# Side-chain swaps in a nanobody against ribonuclease H

The nanobody covers a patch of bacterial ribonuclease H made up of two helices, adjoining loops and an exposed strand.

Target sequence: MLHIRAYIDGAAKGNPGYAGAGILLIDEKDNAELMRLSVPLGKQTNNIAEYSALIIALEKSLELGAERIDIFSDSQLLVRQMTGEYKIKNQAIAKIAMKAYNLLARFEKYGFKYIPREQNKIADHLASLAAAAQ

Starting nanobody: QVQLVESGGGLVQAGDSLRLSCAASGLTLSGRNIGWFRQAPGREREFVASILRSGGIIYGTDSVKGRFAISRDNAKNTMYLQMNSLKPEDTAVYYCAASGGTVWNISYDYWGQGTQVTVSS

Folding the sequences together gives this model.
Amino acid sequence: MLHIRAYIDGAAKGNPGYAGAGILLIDEKDNAELMRLSVPLGKQTNNIAEYSALIIALEKSLELGAERIDIFSDSQLLVRQMTGEYKIKNQAIAKIAMKAYNLLARFEKYGFKYIPREQNKIADHLASLAAAAQ
Amino acid sequence: QVQLVESGGGLVQAGDSLRLSCAASGLTLSGRNIGWFRQAPGREREFVASILRSGGIIYGTDSVKGRFAISRDNAKNTMYLQMNSLKPEDTAVYYCAASGGTVWNISYDYWGQGTQVTVSS
Repeated sequence: MLHIRAYIDGAAKGNPGYAGAGILLIDEKDNAELMRLSVPLGKQTNNIAEYSALIIALEKSLELGAERIDIFSDSQLLVRQMTGEYKIKNQAIAKIAMKAYNLLARFEKYGFKYIPREQNKIADHLASLAAAAQ
Repeated sequence: QVQLVESGGGLVQAGDSLRLSCAASGLTLSGRNIGWFRQAPGREREFVASILRSGGIIYGTDSVKGRFAISRDNAKNTMYLQMNSLKPEDTAVYYCAASGGTVWNISYDYWGQGTQVTVSS
């Protein structure tokens, strides 16, 4: 059983601005790095960039054969919206969340956890690199 | 002891409607993420619809969003799935599910046994 810890972040130079997604996938079993990605997103809001990073992490984890995923994010809004604590009223975000829930349903177990930015430095750096490279 | 029991499935023709019910005992549905999933033979289980603990509703696809409606009756501790304009591709075993209750772990820990829905053309 592959259990992934996925660290995600989105960054934009402006809101909206040139944006990037940062993803770090770790094997929970032995703490080994499976993948890191720095993905340019074009012009996006910060929140869209955060959710785009979520989608990429879910898709890549399924490609790796993960059965369990824990998502770590420094976005309180994303975490509370995905855990059902906050309603999602923005239509663009709601469409991305719909896709995220459909991907999550393919895992046996899944969850979301808020972490401070200081504990998400690698994902933050990867997102910033992608945003800057455009 | 937690139990989720689906009912209301059956054989219908394309264009018909059905309402599925899911009665819960041993847990309270209010305050949890609750939802419906379906699985056709030889296919992966598919997310259909959910009511989040916030009261927000999420559908698995745009096709389902326009035709299906999830609801909850807290007094009866029951959730429902109203399915309108049914299509043959909606044929599946339908399962209701409820989350385990911790905020960060949103997996569905409790599942019903399923009810068959068959839509003939």

Numbering is sequential along each chain, not an antibody scheme. Initially, the binder's CDR2 lies over target G84 to K87 and Y101, its CDR3 pairs with the strand at target Y110 and F112, and its framework meets target Y101 to R106.

All structures and changes in binding here are computed, and none has been checked by measurement. Each mutant carries one swap in the binder and is compared with the baseline, the best design so far.

## Y108->D

Q: What does aspartate do at this CDR3 position?

A: Y108->D is predicted to bind much worse. The tyrosine only grazes target Y110, yet without it the model finds no reliable pose. The ring may support the loop's shape.

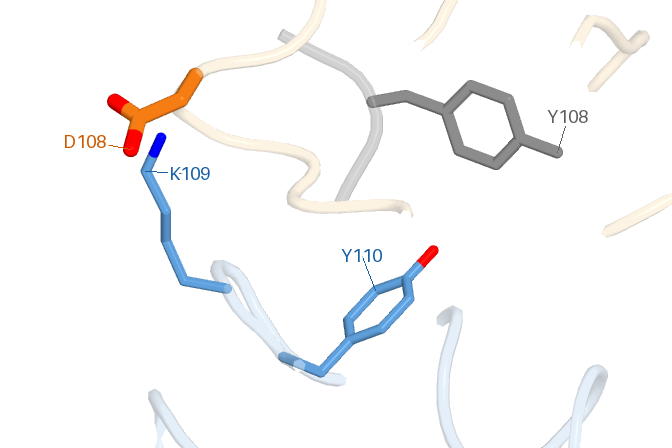
Y108->D near target K109 and Y110, overlaid on the baseline pose, with the old side chain gray, the new one orange and target residues blue. Each close-up shows one of several predicted models, with close polar atoms joined by dashes; the text follows the consensus of the predictions, so the two can differ.

## Y108->E

Q: How does the longer glutamate fare?

A: Y108->E is predicted to weaken binding greatly. The light touch on target Y110 again gives way to an uncertain pose, so neither acid replaces the ring.

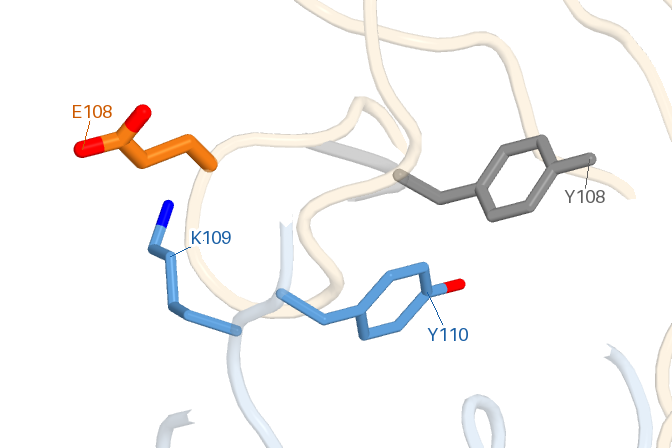
Y108->E overlaid on the baseline pose, near target K109 and Y110.

## G56->N

Q: What happens when this CDR2 glycine gains a side chain?

A: G56->N is predicted to bind better and becomes the baseline. Glycine hardly reaches target K87, whereas asparagine packs against K87 and I88 and hydrogen-bonds to the I88 backbone. A small amide seems suited to this loop's exposed backbone.

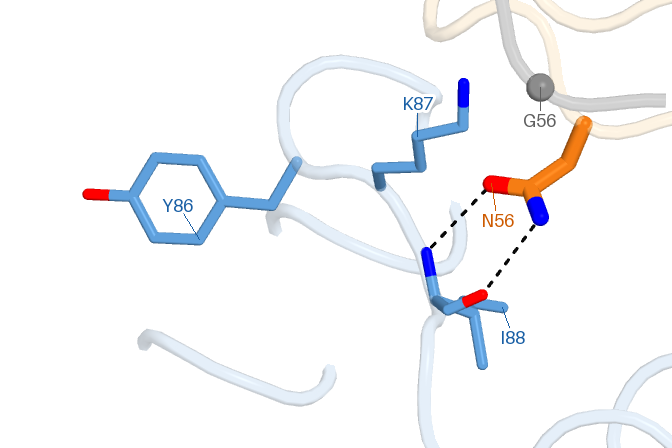
G56->N with target Y86, K87 and I88.

## N105->W

Q: What does a large ring do here in CDR3?

A: N105->W is predicted to be damaging. Asparagine brushes target Y110 and G111. Tryptophan packs against target D70 and G111, but binder W104 loses its own contact with D70, so the rings may compete for space.

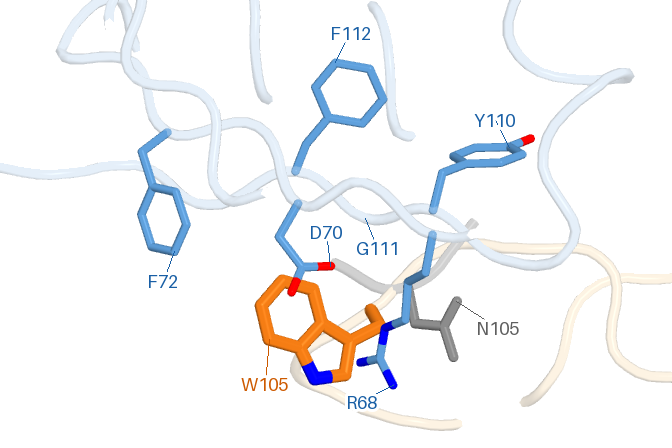
N105->W with target R68, D70, F72 and Y110 to F112.

## N105->G

Q: And with no side chain there?

A: N105->G is predicted to be tolerated, with no real gain, so the baseline stays. Glycine makes no lasting target contact, and binder W104 loses its backbone bond to target F112. New contacts elsewhere, including binder R45 with the target F107 backbone, may compensate.

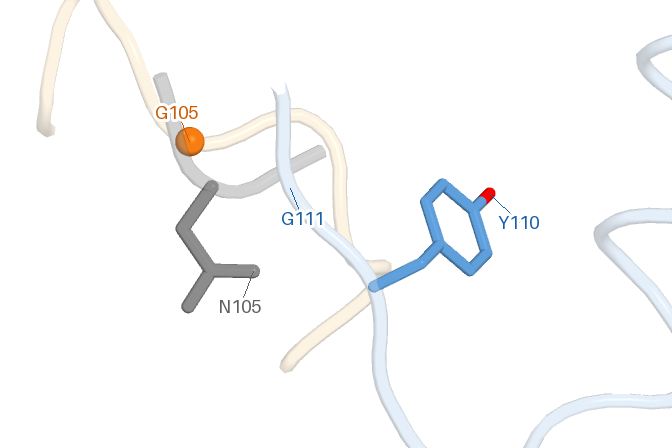
N105->G with target Y110 and G111.

## R53->I

Q: How does a branched hydrocarbon compare with arginine in CDR2?

A: R53->I is far less likely to bind, by the model. Arginine packs against target G84, while isoleucine only skims T83 and G84. Branching near the backbone may fit this loop poorly.

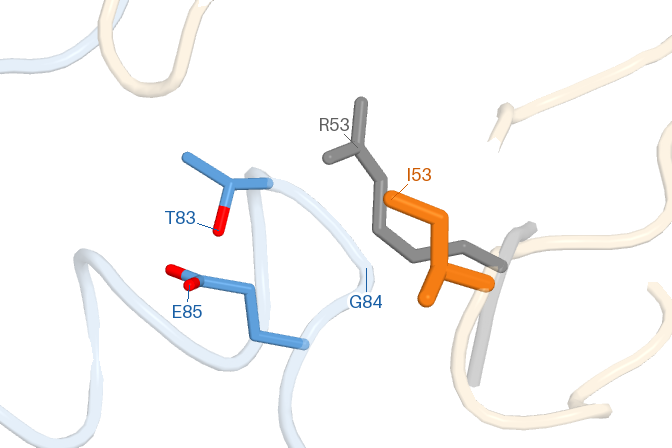
R53->I with target T83, G84 and E85.

## L52->F

Q: What does an aromatic ring do at this CDR2 position?

A: L52->F is predicted to strengthen binding greatly and becomes the baseline. Leucine contacts target G84 and Y101, and phenylalanine adds T83. Its flat face probably covers this surface more fully, since G84 has no side chain in the way. Binder S54 and N56 also gain hydrogen bonds to the G84 backbone, though S54 loses its backbone-to-backbone bond there.

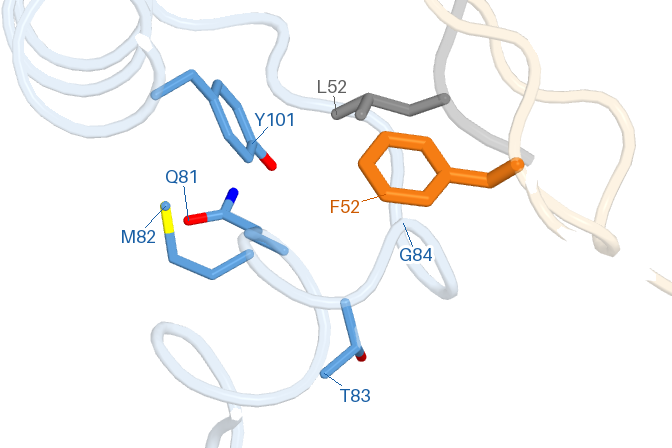
L52->F with target Q81 to G84 and Y101.

## S54->N

Q: How does an amide compare with this CDR2 hydroxyl?

A: S54->N is predicted to bind much worse. Serine hydrogen-bonds to the target G84 backbone, and asparagine bonds to both G84 and E85. The contacts do not explain the loss, but they show that an extra hydrogen bond need not help.

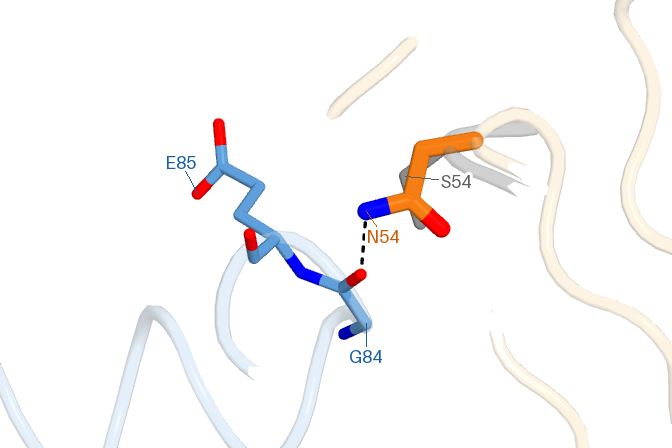
S54->N with target G84 and E85.

## V103->S

Q: What follows from making this CDR3 residue polar?

A: V103->S leaves predicted binding about the same and is not kept. Both residues make only glancing contact with target T83, so little seems to depend on this side chain.

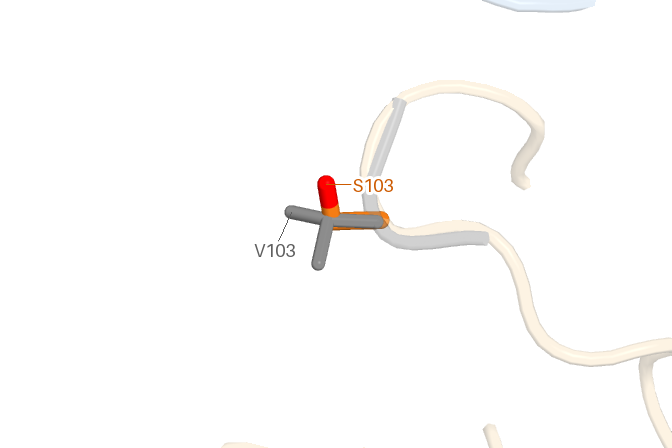
V103->S, with no target residue close enough to be drawn.

## W104->Y

Q: What does a smaller aromatic do in CDR3?

A: W104->Y is predicted to be neutral, and the baseline keeps tryptophan. Both rings rest against target K113, and both residues pair with target F112 through the backbone, a bond that needs no particular ring.

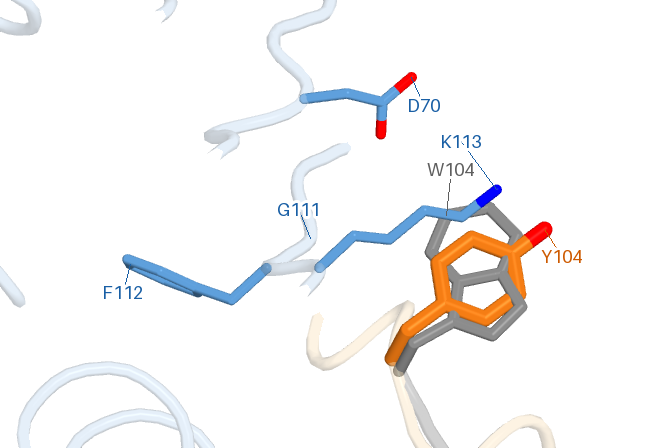
W104->Y with target D70 and G111 to K113.

## I58->A

Q: What comes of trimming this CDR2 side chain?

A: I58->A is predicted to be advantageous and joins N56 and F52 in the baseline. Both residues pack against target Y101, so the contacts leave the gain unexplained. Less bulk may let the binder settle closer.

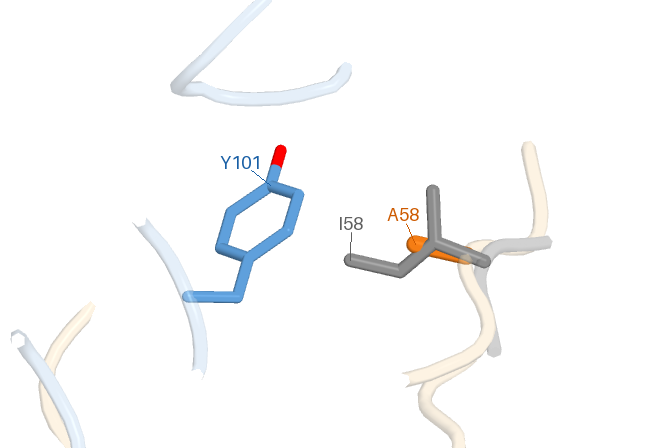
I58->A with target Y101.

## F52->L

Q: With A58 in place, how does the original leucine fare?

A: F52->L is predicted to weaken binding sharply. Leucine keeps target G84 and Y101 but gives up T83. Binder N56 shifts its hydrogen bond from target G84 to I88, and binder D62 loses target M98.

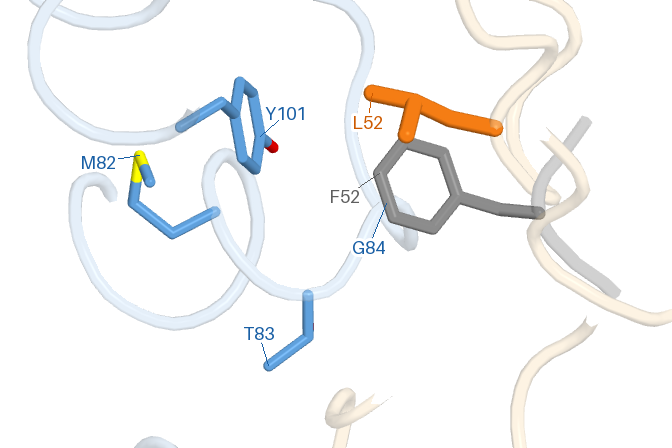
F52->L with target M82, T83, G84 and Y101.

## N56->H

Q: How does histidine compare with asparagine in CDR2?

A: N56->H is less likely to bind, by the model. Asparagine bonds to the target G84 backbone and packs against K87. Histidine contacts Y86 and K87 and bonds to the K87 backbone instead, while binder D62 loses target M98. The ring may fit this loop less well than the amide.

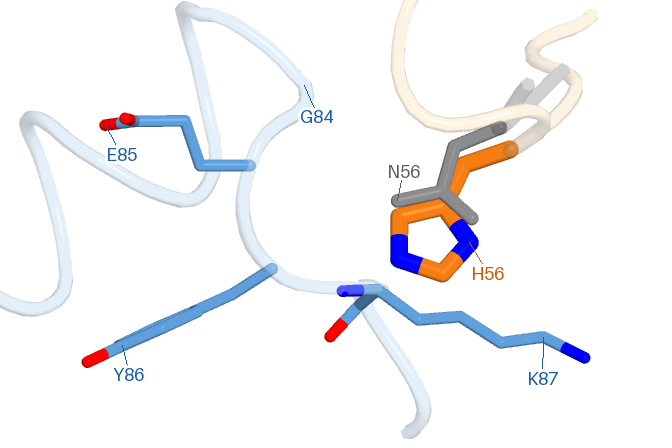
N56->H with target G84 to K87.

## Y108->S

Q: What does a small, uncharged residue do here?

A: Y108->S is predicted to be severely damaging. Tyrosine's slight contact with target Y110 gives way to no dependable pose, so negative charge alone cannot account for the earlier results.

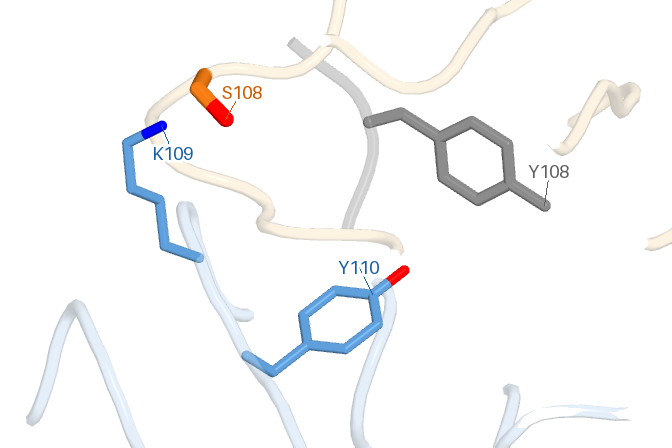
Y108->S overlaid on the baseline pose, near target K109 and Y110.

## F52->T

Q: How does a small polar residue fare here?

A: F52->T is predicted to bind far worse. Threonine contacts target G84 and Y101 but, like leucine, misses T83. The salt bridge from binder E44 to target R106 also disappears.

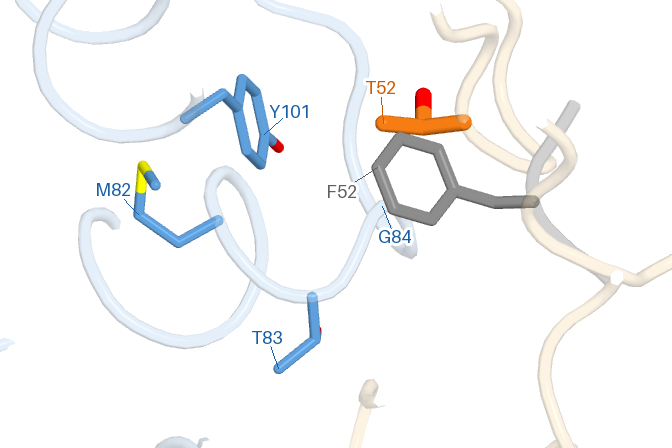
F52->T with target M82, T83, G84 and Y101.

## F52->I

Q: What about isoleucine?

A: F52->I is much less likely to bind, by the model. Of the ring's three target partners, only Y101 remains. The pose shifts, and binder E44 loses target R106. Hydrophobicity alone appears insufficient here.

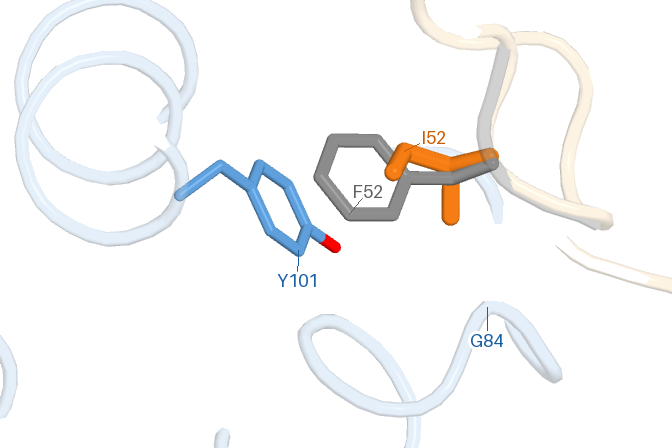
F52->I with target G84 and Y101, the old binder overlaid on the new pose.

## Y108->I

Q: How does a nonpolar side chain fare at this CDR3 position?

A: Y108->I is predicted to weaken binding greatly. Tyrosine's faint contact with target Y110 is again replaced by an unresolved pose. Acidic, small polar and aliphatic substitutes all fare alike, suggesting a structural role for the ring.

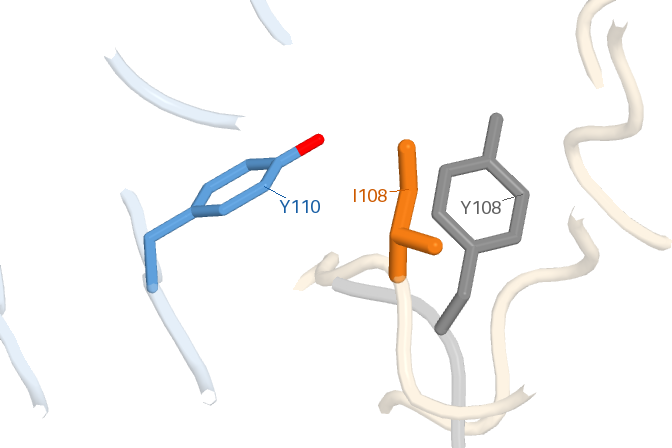
Y108->I overlaid on the baseline pose, near target Y110.

## What this target wants from a binder

The best design carries G56->N, L52->F and I58->A. It has a confidently modelled interface and is predicted to bind far better than the start.

Final sequence: QVQLVESGGGLVQAGDSLRLSCAASGLTLSGRNIGWFRQAPGREREFVASIFRSGNIAYGTDSVKGRFAISRDNAKNTMYLQMNSLKPEDTAVYYCAASGGTVWNISYDYWGQGTQVTVSS

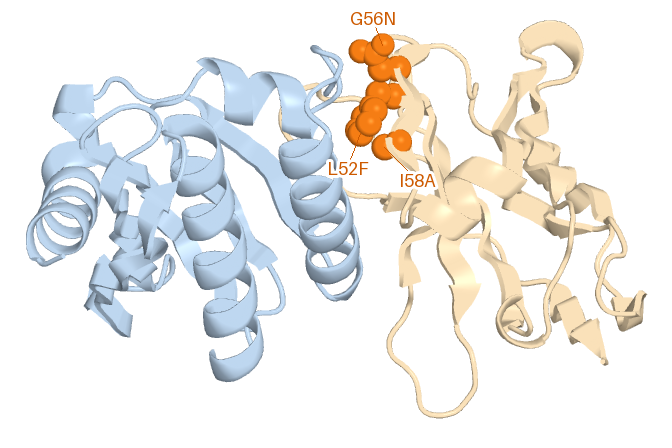
The final complex, with the target pale blue, the binder pale orange and side chains that differ from the start as orange spheres.

In the binder's CDR2, the predictions favor phenylalanine at 52, spanning target T83, G84 and Y101, with a small alanine at 58 against Y101. They prefer serine at 54 and asparagine at 56, both bonding to the target G84 backbone, and arginine over isoleucine at 53.

In CDR3, binder W104, I106 and S107 pair with the target strand through their backbones. Either aromatic tried serves at 104, and 103 accepts serine. The predictions strongly favor keeping Y108, despite its minimal target contact.

Other modelled contacts were not tested by swaps. Binder F37 and F47 pack against the helix bearing target Y101 to A105, while binder E44, D62 and D109 form salt bridges with target R106, K95 and K109, respectively.

The predictions argue against losing the ring at binder 52 or 108, and against the larger residues tried at 54, 56 and 105, even where these add contacts.